# Varying a nanobody against GTP pyrophosphokinase

Target, GTP pyrophosphokinase: MNLQRAIEIALEAHKGALDKGGNPYILHPLRLMLQMDSEEEMIVAILHDVVEDSEKWSFDKLHKEGFSKKIINSLRSVTKENENEDYEKFIDRSVKDKIGRKVKIADISDNLDISRLKEVTDKDILRINKYKKALEKLKL

Starting nanobody binder, numbered sequentially along the chain: EVQLVESGGGLVQAGESLRLSCAASGSIRNYDLMGWYRQPPGKQREGVAAIWLQTLKVYAESVKGRFAISKANAKNTVYLQMNSLRPEDTAVYYCKVFIQSKIYWGQGTQVTVSS

The two are predicted to dock like this:
């Protein structure tokens, strides 16, 4: 299964979604792909929020589309297992996967770019601090 | 094999503009990615702008609003219009394409922006 199909899935999954700054959400995973060096990395980057954000898509459905077990495992490493998973344990799982680590570094770095926010709230500041701590662990 | 030839680099003053061109040896109509990357002195290569699936344009935040990527299918050429150039835009600029699961790079063109 190829990059073109992955982008099509992401476009469907994120259709109509906006980021916190009011921009089309799809621009976030597209920016992540810009930082990737291989087809597998690009596929994991573009799909990294699809399972979490879309009720139409699951890891099983992605497998049936023909995405490899390697890609699926990397996607699992950057997807929370549930809403209650400890964030530090989640980051620990991302660190262990080579592609997942690279994608998660890019993901957090993109989320730290406050220039796209219309207003920086107290909740945004707390999230920024959490992200900075996670980024330190991922870069070790 | 796809061959890519970049041109349009040079030495300019801050605030000026340059237009980079990347001529491909064959048709660009079926490329999954056509993009520009740059390597600043002493730093890793970074993505600047890309066209995904012929239509989806994306930009690095550092160049958004100043740079514009475009293409001319009839000329098999991808462009990067660079406006309001800053010294931090100094880098070797590379064209990159992705087709049939293979990545191809040009040899690069130097852009130097003096303060």
């Amino acid at each position: 299964m190829n990059l073109q199909r992955a982008i099509e899935i992401a476009l469907e999954a994120h259709k109509g979604a906006l980021d916190k700054g009011g921009n089309p959400y799809i621009l976030h995973p597209l920016r992540l792909m810009l930082q990737m060096d291989s087809e597998e990395e690009m596929i994991v980057a573009i799909l990294h929020d699809v399972v979490e954000d879309s009720e139409k898509w699951s890891f099983d459905k992605l497998h049936k589309e023909g995405f490899s077990k390697k890609i699926i495992n990397s996607l699992r490493s950057v997807t929370k297992e549930n809403e209650n998973e400890d964030y530090e344990k989640f980051i620990d799982r991302s660190v262990k996967d080579k592609i997942g680590r690279k994608v998660k570094i890019a993901d957090i770095s993109d989320n730290l770019d406050i220039s796209r926010l219309k207003e920086v709230t107290d909740k945004d500041i707390l999230r920024i601090n959490k992200y900075k701590k996670a980024l330190e662990k991922l870069k070790l | 094999e796809v061959q890519l030839v970049e041109s349009g680099g040079g030495l300019v003053q801050a605030g000026e503009s340059l237009r980079l061109s990347c001529a491909a040896s064959g048709s660009i109509r079926n490329y999954d990615l056509m993009g520009w990357y740059r390597q600043p002195p002493g730093k890793q290569r970074e993505g600047v702008a890309a066209i995904w699936l012929q239509t989806l344009k994306v930009y690095a935040e550092s160049v958004k609003g100043r740079f514009a990527i475009s293409k001319a299918n009839a000329k098999n050429t991808v462009y990067l219009q660079m406006n309001s150039l800053r010294p931090e835009d100094t880098a070797v600029y590379y064209c990159k394409v992705f087709i049939q699961s293979k990545i191809y790079w040009g040899q690069g063109t130097q852009v130097t922006v003096s303060s």

All structures and binding effects described here were predicted by computation, not measured in a laboratory.

## CDR2 and CDR3 around target L3, I7 and E39

In the Y59→R + F98→A variant, binding was predicted to be far weaker than in the starting design, which remained the current lead. Binder F98, in CDR3, had rested against target L3 and E39, while Y59, in CDR2, had only grazed target R31 and L34. The variant could not be placed reliably on the target. Alanine removed most of a packing side chain, a plausible cause, but the new arginine may also have been repelled by target R31.

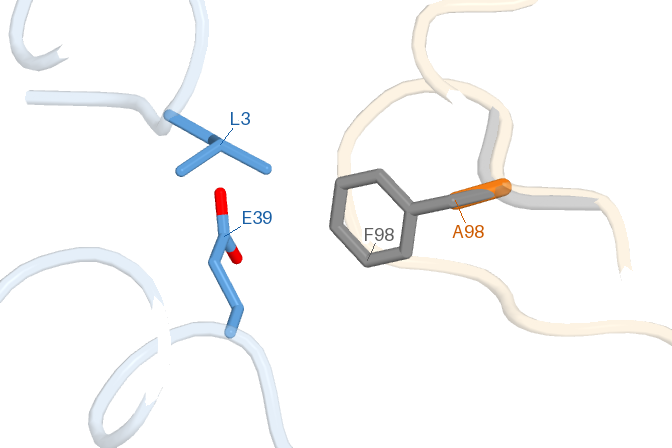
F98→A overlaid on the earlier pose, with the old side chain gray, the new one orange and target L3 and E39 blue. These views use one predicted model apiece and draw its polar contacts as dashes; the text follows the consensus of the predictions, so the two can differ.

Once L53→K + S101→R was made, the predicted interaction was severely undermined. Binder L53, in CDR2, had packed against Q4 and I7 on a target helix, and S101, in CDR3, had hydrogen-bonded to target E39. Arginine might seem a natural partner for that glutamate, yet no dependable complex emerged. Its bulk, or the lysine's charge beside hydrophobic target I7, could have been responsible.

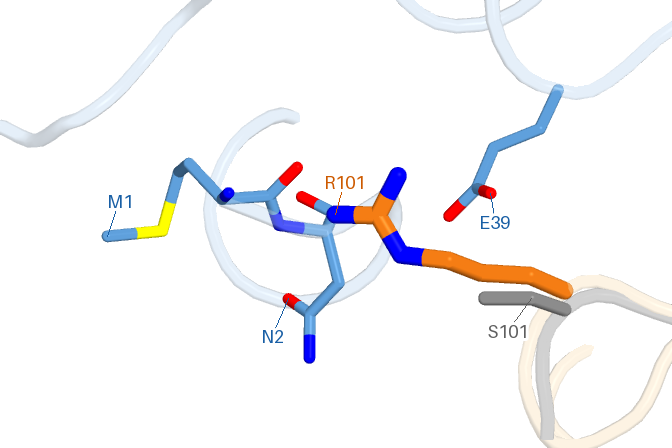
S101→R overlaid on the earlier pose, with target M1, N2 and E39.

Against the target, the L53→Y form was predicted to perform far worse than the current lead. Its position on the target became uncertain, and this time a single mutation was responsible. Tyrosine's long, rigid ring probably fitted less well than leucine against target Q4 and I7.

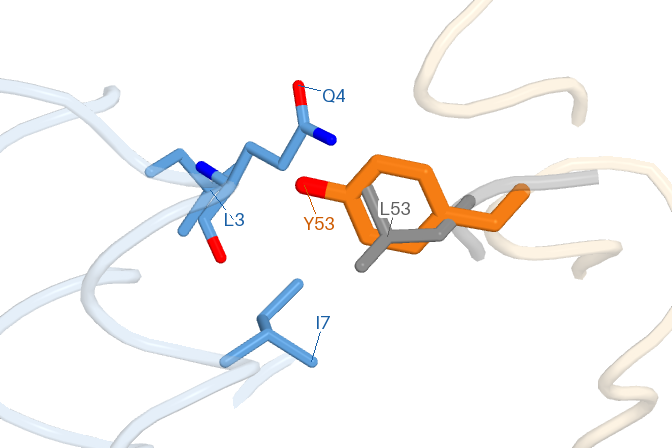
L53→Y beside target L3, Q4 and I7.

In the F98→Y + S101→Y variant, modelled binding was weaker than in the current lead. The hydrogen bond to target E39 changed hands: binder Y98 now supplied it, while Y101 merely leaned on the glutamate. Position 98 still packed against E39 but lost target L3. A replacement hydrogen bond was not enough, perhaps because hydrophobic contact had been given up along the way.

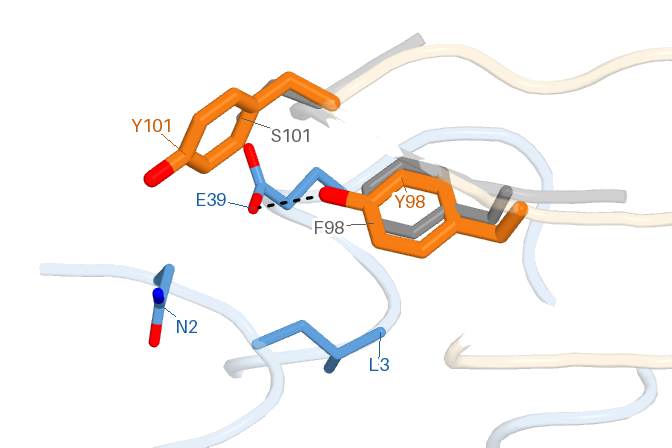
F98→Y + S101→Y with target N2, L3 and E39.

Once K96→W was made, the computed interaction was badly undermined. Binder K96, in CDR3, had only brushed target M36 and M42, and methionines often make good partners for aromatic rings. Even so, the variant found no convincing binding arrangement. Light contact need not mean spare room, and the tryptophan may have crowded the interface or disturbed its own loop.

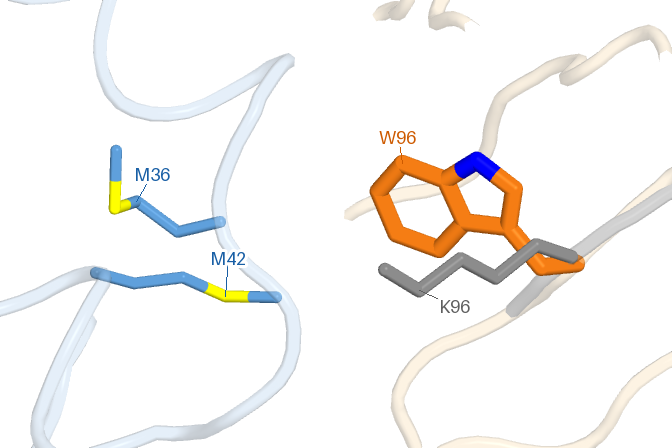
K96→W overlaid on the earlier pose, with target M36 and M42.

The L53→K + S101→N form performed far worse than the current lead in the prediction, and how it would sit on the target was unclear. Asparagine is a milder substitute than arginine for the serine that bonded to target E39, yet the outcome matched that of the earlier pair. Suspicion therefore fell on the shared lysine, which replaced the leucine against target Q4 and I7, although it was never tried alone.

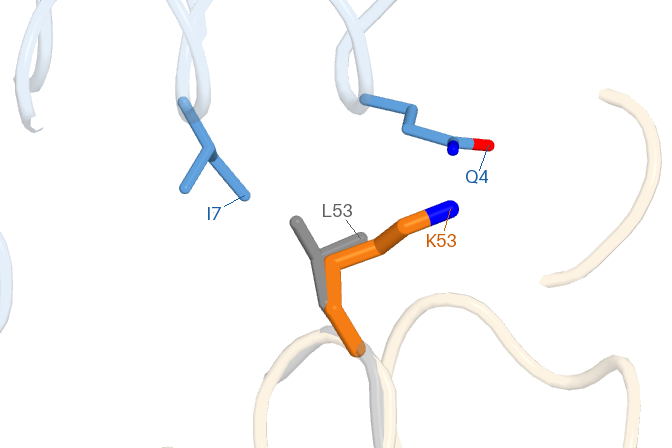
L53→K overlaid on the earlier pose, with target Q4 and I7.

## CDR2 and the target helices

In the L56→R variant, binding was expected to be far weaker than in the current lead. Binder L56 had lain against target L11, a purely hydrophobic pairing. No trustworthy complex was obtained with arginine, possibly because its charged group would have had to shed water in nonpolar surroundings.

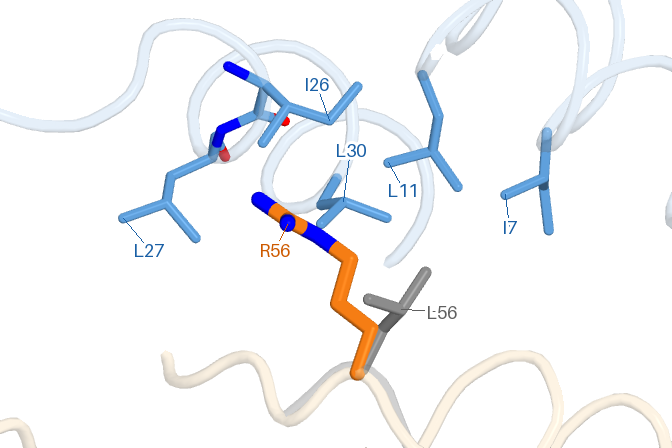
L56→R overlaid on the earlier pose, with target I7, L11, I26, L27 and L30.

Once L53→N was made, the predicted interaction was undermined, though less than with tyrosine. Binder N53 kept no consistent contact with the target, leaving Q4 and I7 behind, and neighbouring W52 lost target L3 and M42. New contacts formed from binder L33, L56 and F98 to target M33, L30 and M42, respectively, without making up the difference. The leucine apparently supplied packing of its own and helped seat its neighbour.

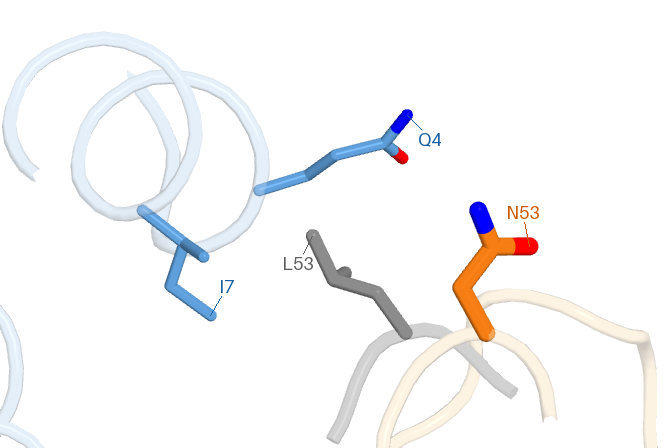
L53→N beside target Q4 and I7.

Against the target, the W52→L + V58→Q form was computed to perform far worse than the current lead. Binder W52 had spread across a hydrophobic patch of target L3, I7, L30, M33 and M42, while V58 had met target L30 and R31. The variant had no well-defined placement. Removing the aromatic surface or putting a polar amide beside target L30 could each have been costly, and the pair did not distinguish them.

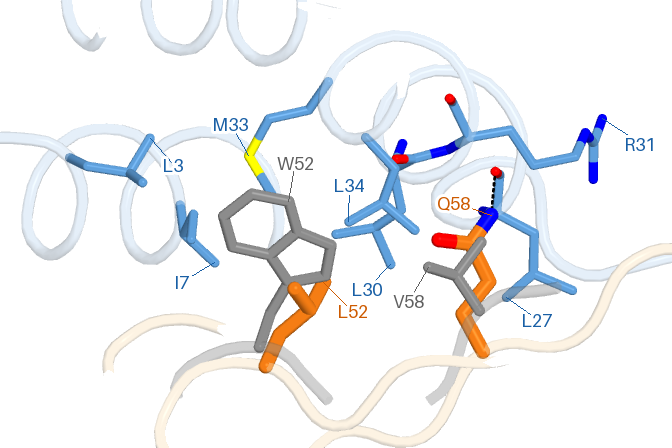
W52→L + V58→Q with target L3, I7, L27, L30, R31, M33 and L34.

In the L53→A + L56→Q variant, predicted binding was far weaker than in the current lead, with no reliable structure for the complex. Alanine was probably too short to cover target Q4 and I7, and glutamine offered a polar end where leucine had met target L11. Both mutations reduced the hydrophobic surface of CDR2, though their separate effects were unknown.

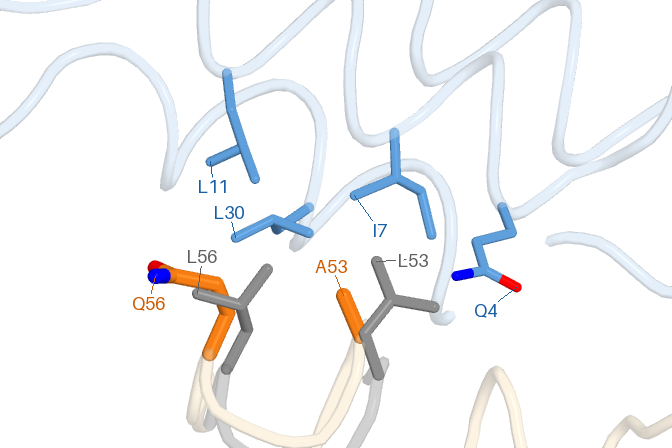
L53→A + L56→Q with target Q4, I7, L11 and L30.

Once W52→F + L56→I was made, the predicted interaction was greatly strengthened, and this variant became the current lead. Binder F52 rested on target I7 and M33, a narrower footprint than the tryptophan's, and I56 met target L30 instead of L11. Elsewhere, binder framework residue G47 gained a backbone hydrogen bond to target Q35, and binder F98 reached target M42.

Both mutations changed shape while preserving chemistry: position 52 stayed aromatic and position 56 aliphatic. The smaller ring and differently branched chain may have let the whole binder settle more snugly, although neither could be credited alone.

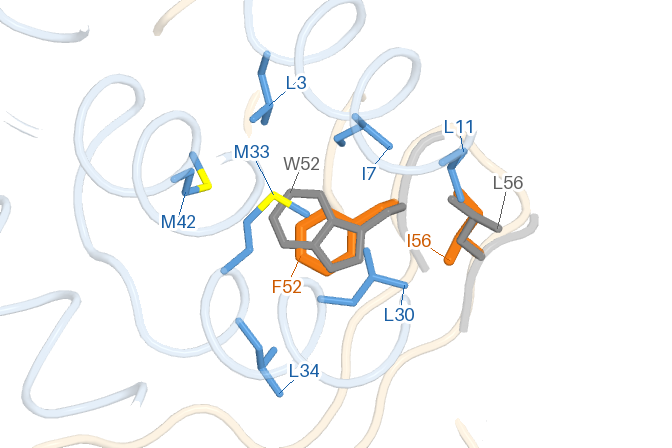
W52→F + L56→I with target L3, I7, L11, L30, M33, L34 and M42.

## CDR3 and the acidic stretch from target D37 to E39

The F98→E form of this new lead was predicted to perform far worse than its parent. Binder F98 had been touching target L3, E39 and M42, and with glutamate there the binder could not be positioned with confidence. A carboxylate would likely have repelled target E39 while offering little to the hydrophobic residues beside it.

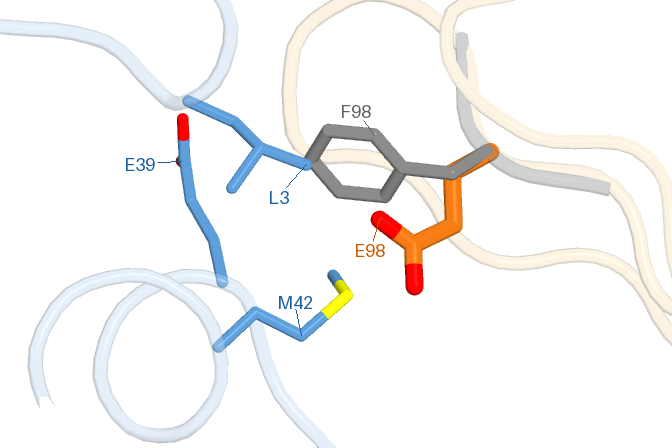
F98→E overlaid on the earlier pose, with target L3, E39 and M42.

In the S101→F + I103→V variant, modelled binding was far weaker than in the current lead. Binder F101 had no hydroxyl with which to keep the hydrogen bond to target E39, and it only skimmed that residue. Binder I103 had packed against target S38, whereas the shorter V103 made just a glancing contact with target D37. Either loss could have loosened the hold of CDR3.

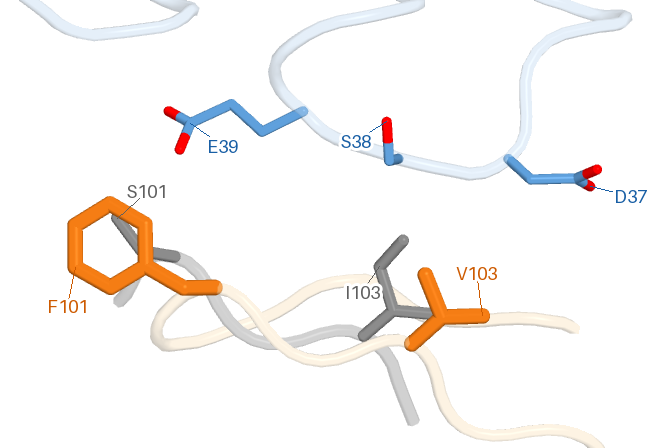
S101→F + I103→V with target D37, S38 and E39.

Once F98→L was made, the computed interaction was strengthened, and the mutation joined W52→F + L56→I in the current lead. Binder L98 kept only target E39 as a packing partner, but the residues it released were taken up: binder F52 gained target L3, and binder L33, in CDR1, gained target M42. A smaller hydrophobic side chain may have allowed those neighbours to move closer. The improvement came even though binder D32 now lay near the like charge of target E39.

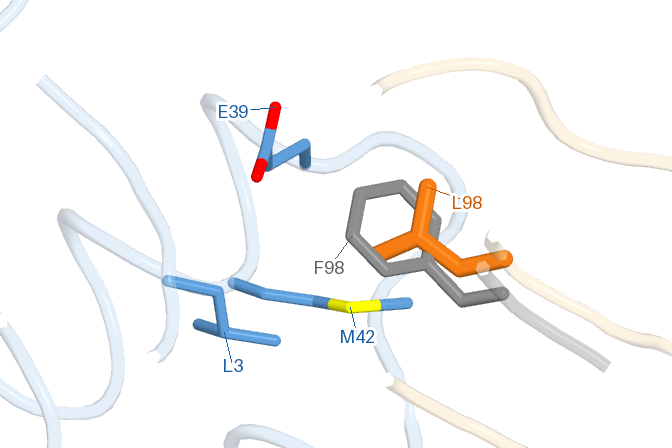
F98→L with target L3, E39 and M42.

## Positions across CDR1, CDR2 and CDR3

Against the target, the N30→G + K57→P form was predicted to perform on a par with the current lead, and it was not carried forward. Neither binder position 30, in CDR1, nor 57, in CDR2, made lasting contact with the target before or after. Glycine and proline can change a loop's flexibility considerably, but they seemed to be tolerated at these sites.

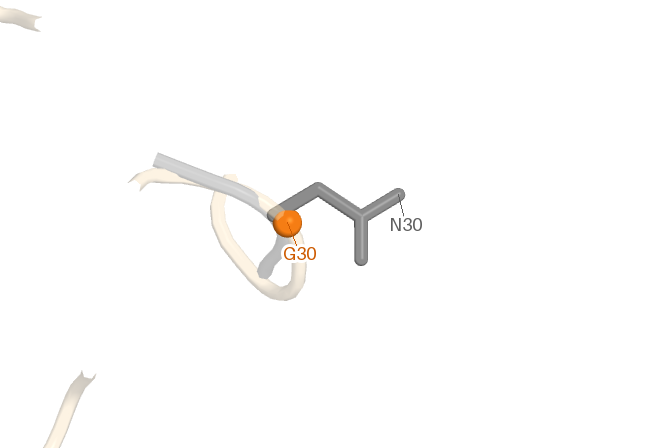
N30→G, with no target residue near enough to be drawn.

In the F52→T + L98→Y variant, binding was expected to be far weaker than in the current lead. Binder F52 had by then covered target L3, I7, M33 and L34, whereas T52 scarcely reached target I7 and L30. Binder Y98 looked well connected, packing against target L3, E39 and M42 and hydrogen-bonding to E39.

The surrounding interface shifted too. Binder L33 traded target M42 for M33, binder Q54 and I56 picked up target L11, binder D32 moved away from target E39, and the backbone bond from binder G47 to target Q35 disappeared. Losing the ring at 52 was a likely cost, but tyrosine at 98 had also appeared in an earlier unfavourable pair and may have contributed.

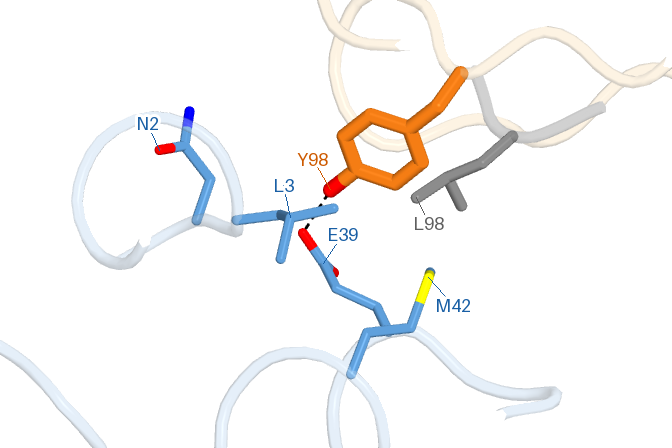
L98→Y with target N2, L3, E39 and M42.

Once L98→R was made, the predicted interaction was sharply undermined. Rather than pairing with target E39, where leucine had rested, the arginine ended up elsewhere as the binder adopted a different pose. It formed a salt bridge with target D122, hydrogen-bonded to the backbone of target V120 and lay against target I125. These contacts looked attractive individually, but the move suggested that the original site accommodated a long, charged side chain poorly.

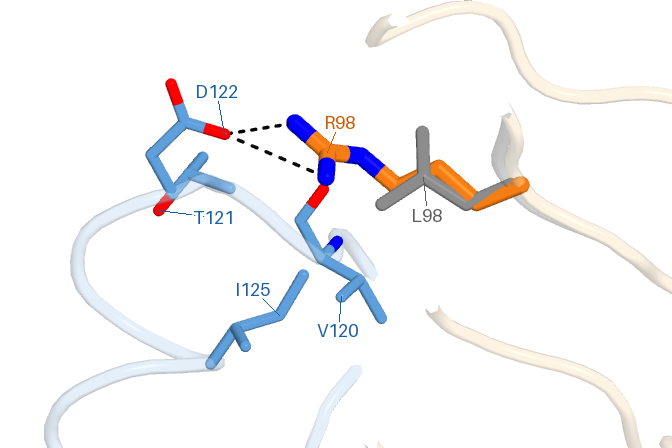
L98→R with target V120, T121, D122 and I125, the old binder overlaid on the new pose.

The L53→Y form, now built on the current lead, was again predicted to perform far worse than its parent, which was retained. Binder Y53 packed against target Q4 and I7 just as leucine had, so the contacts did not explain the drop. The same result in two backgrounds nevertheless supported a preference for leucine here.

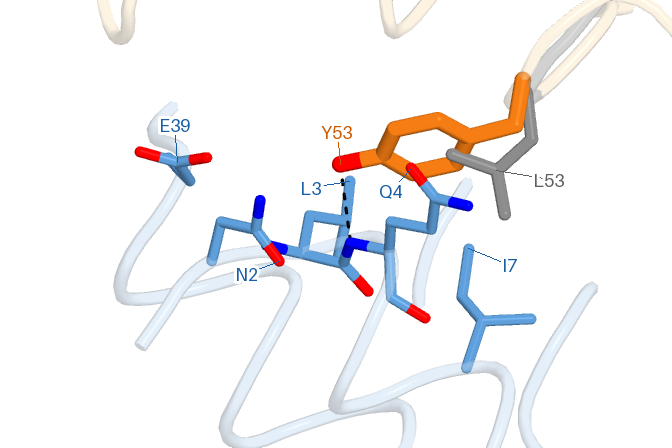
L53→Y with target N2, L3, Q4, I7 and E39.

## The whole interface

The best design overall carried W52→F + L56→I + F98→L. Its interface was modelled with confidence, and it was predicted to bind far better than the starting nanobody.

Final sequence: EVQLVESGGGLVQAGESLRLSCAASGSIRNYDLMGWYRQPPGKQREGVAAIFLQTIKVYAESVKGRFAISKANAKNTVYLQMNSLRPEDTAVYYCKVLIQSKIYWGQGTQVTVSS

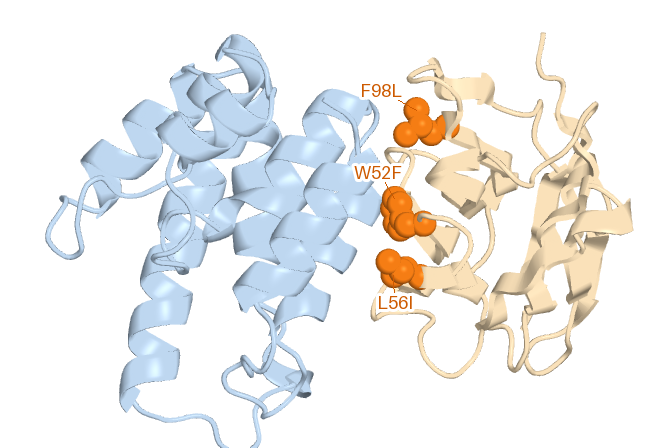
The final complex, with the target pale blue, the binder pale orange and the side chains that differ from the start as orange spheres.

The predictions favoured a closely fitted hydrophobic CDR2 against the target's helices. That meant an aromatic ring at binder position 52 over target L3, I7, M33 and L34, with phenylalanine doing best in combination with isoleucine at 56 against target L30. Binder position 53 did best with leucine against target Q4 and I7. In CDR3, the preference was for a medium-sized nonpolar side chain at 98, leucine ahead of phenylalanine. Serine at 101 supplied a small hydrogen-bond donor for target E39, although its replacements were only tried in pairs.

Other binder residues supported this core. K96 hydrogen-bonded to the backbone of target M36 and D37 in the final model. Y37 and G47 hydrogen-bonded to target L34 and Q35, respectively, E61 formed salt bridges with target R31 and R116, and L33 covered target M42, but these positions were never varied. Binder V58, against target L30, R31 and L34, was changed only alongside position 52.

The predictions argued against charge at binder positions 56 and 98, and probably 53, even where acidic target E39 seemed to invite a positive partner. They also disfavoured asparagine or tyrosine at 53, tryptophan at 96, and pairs that removed the ring at 52 or enlarged 101. What they favoured was keeping the hydrophobic positions hydrophobic, adjusting their size and branching modestly, and preserving the polar contacts around them.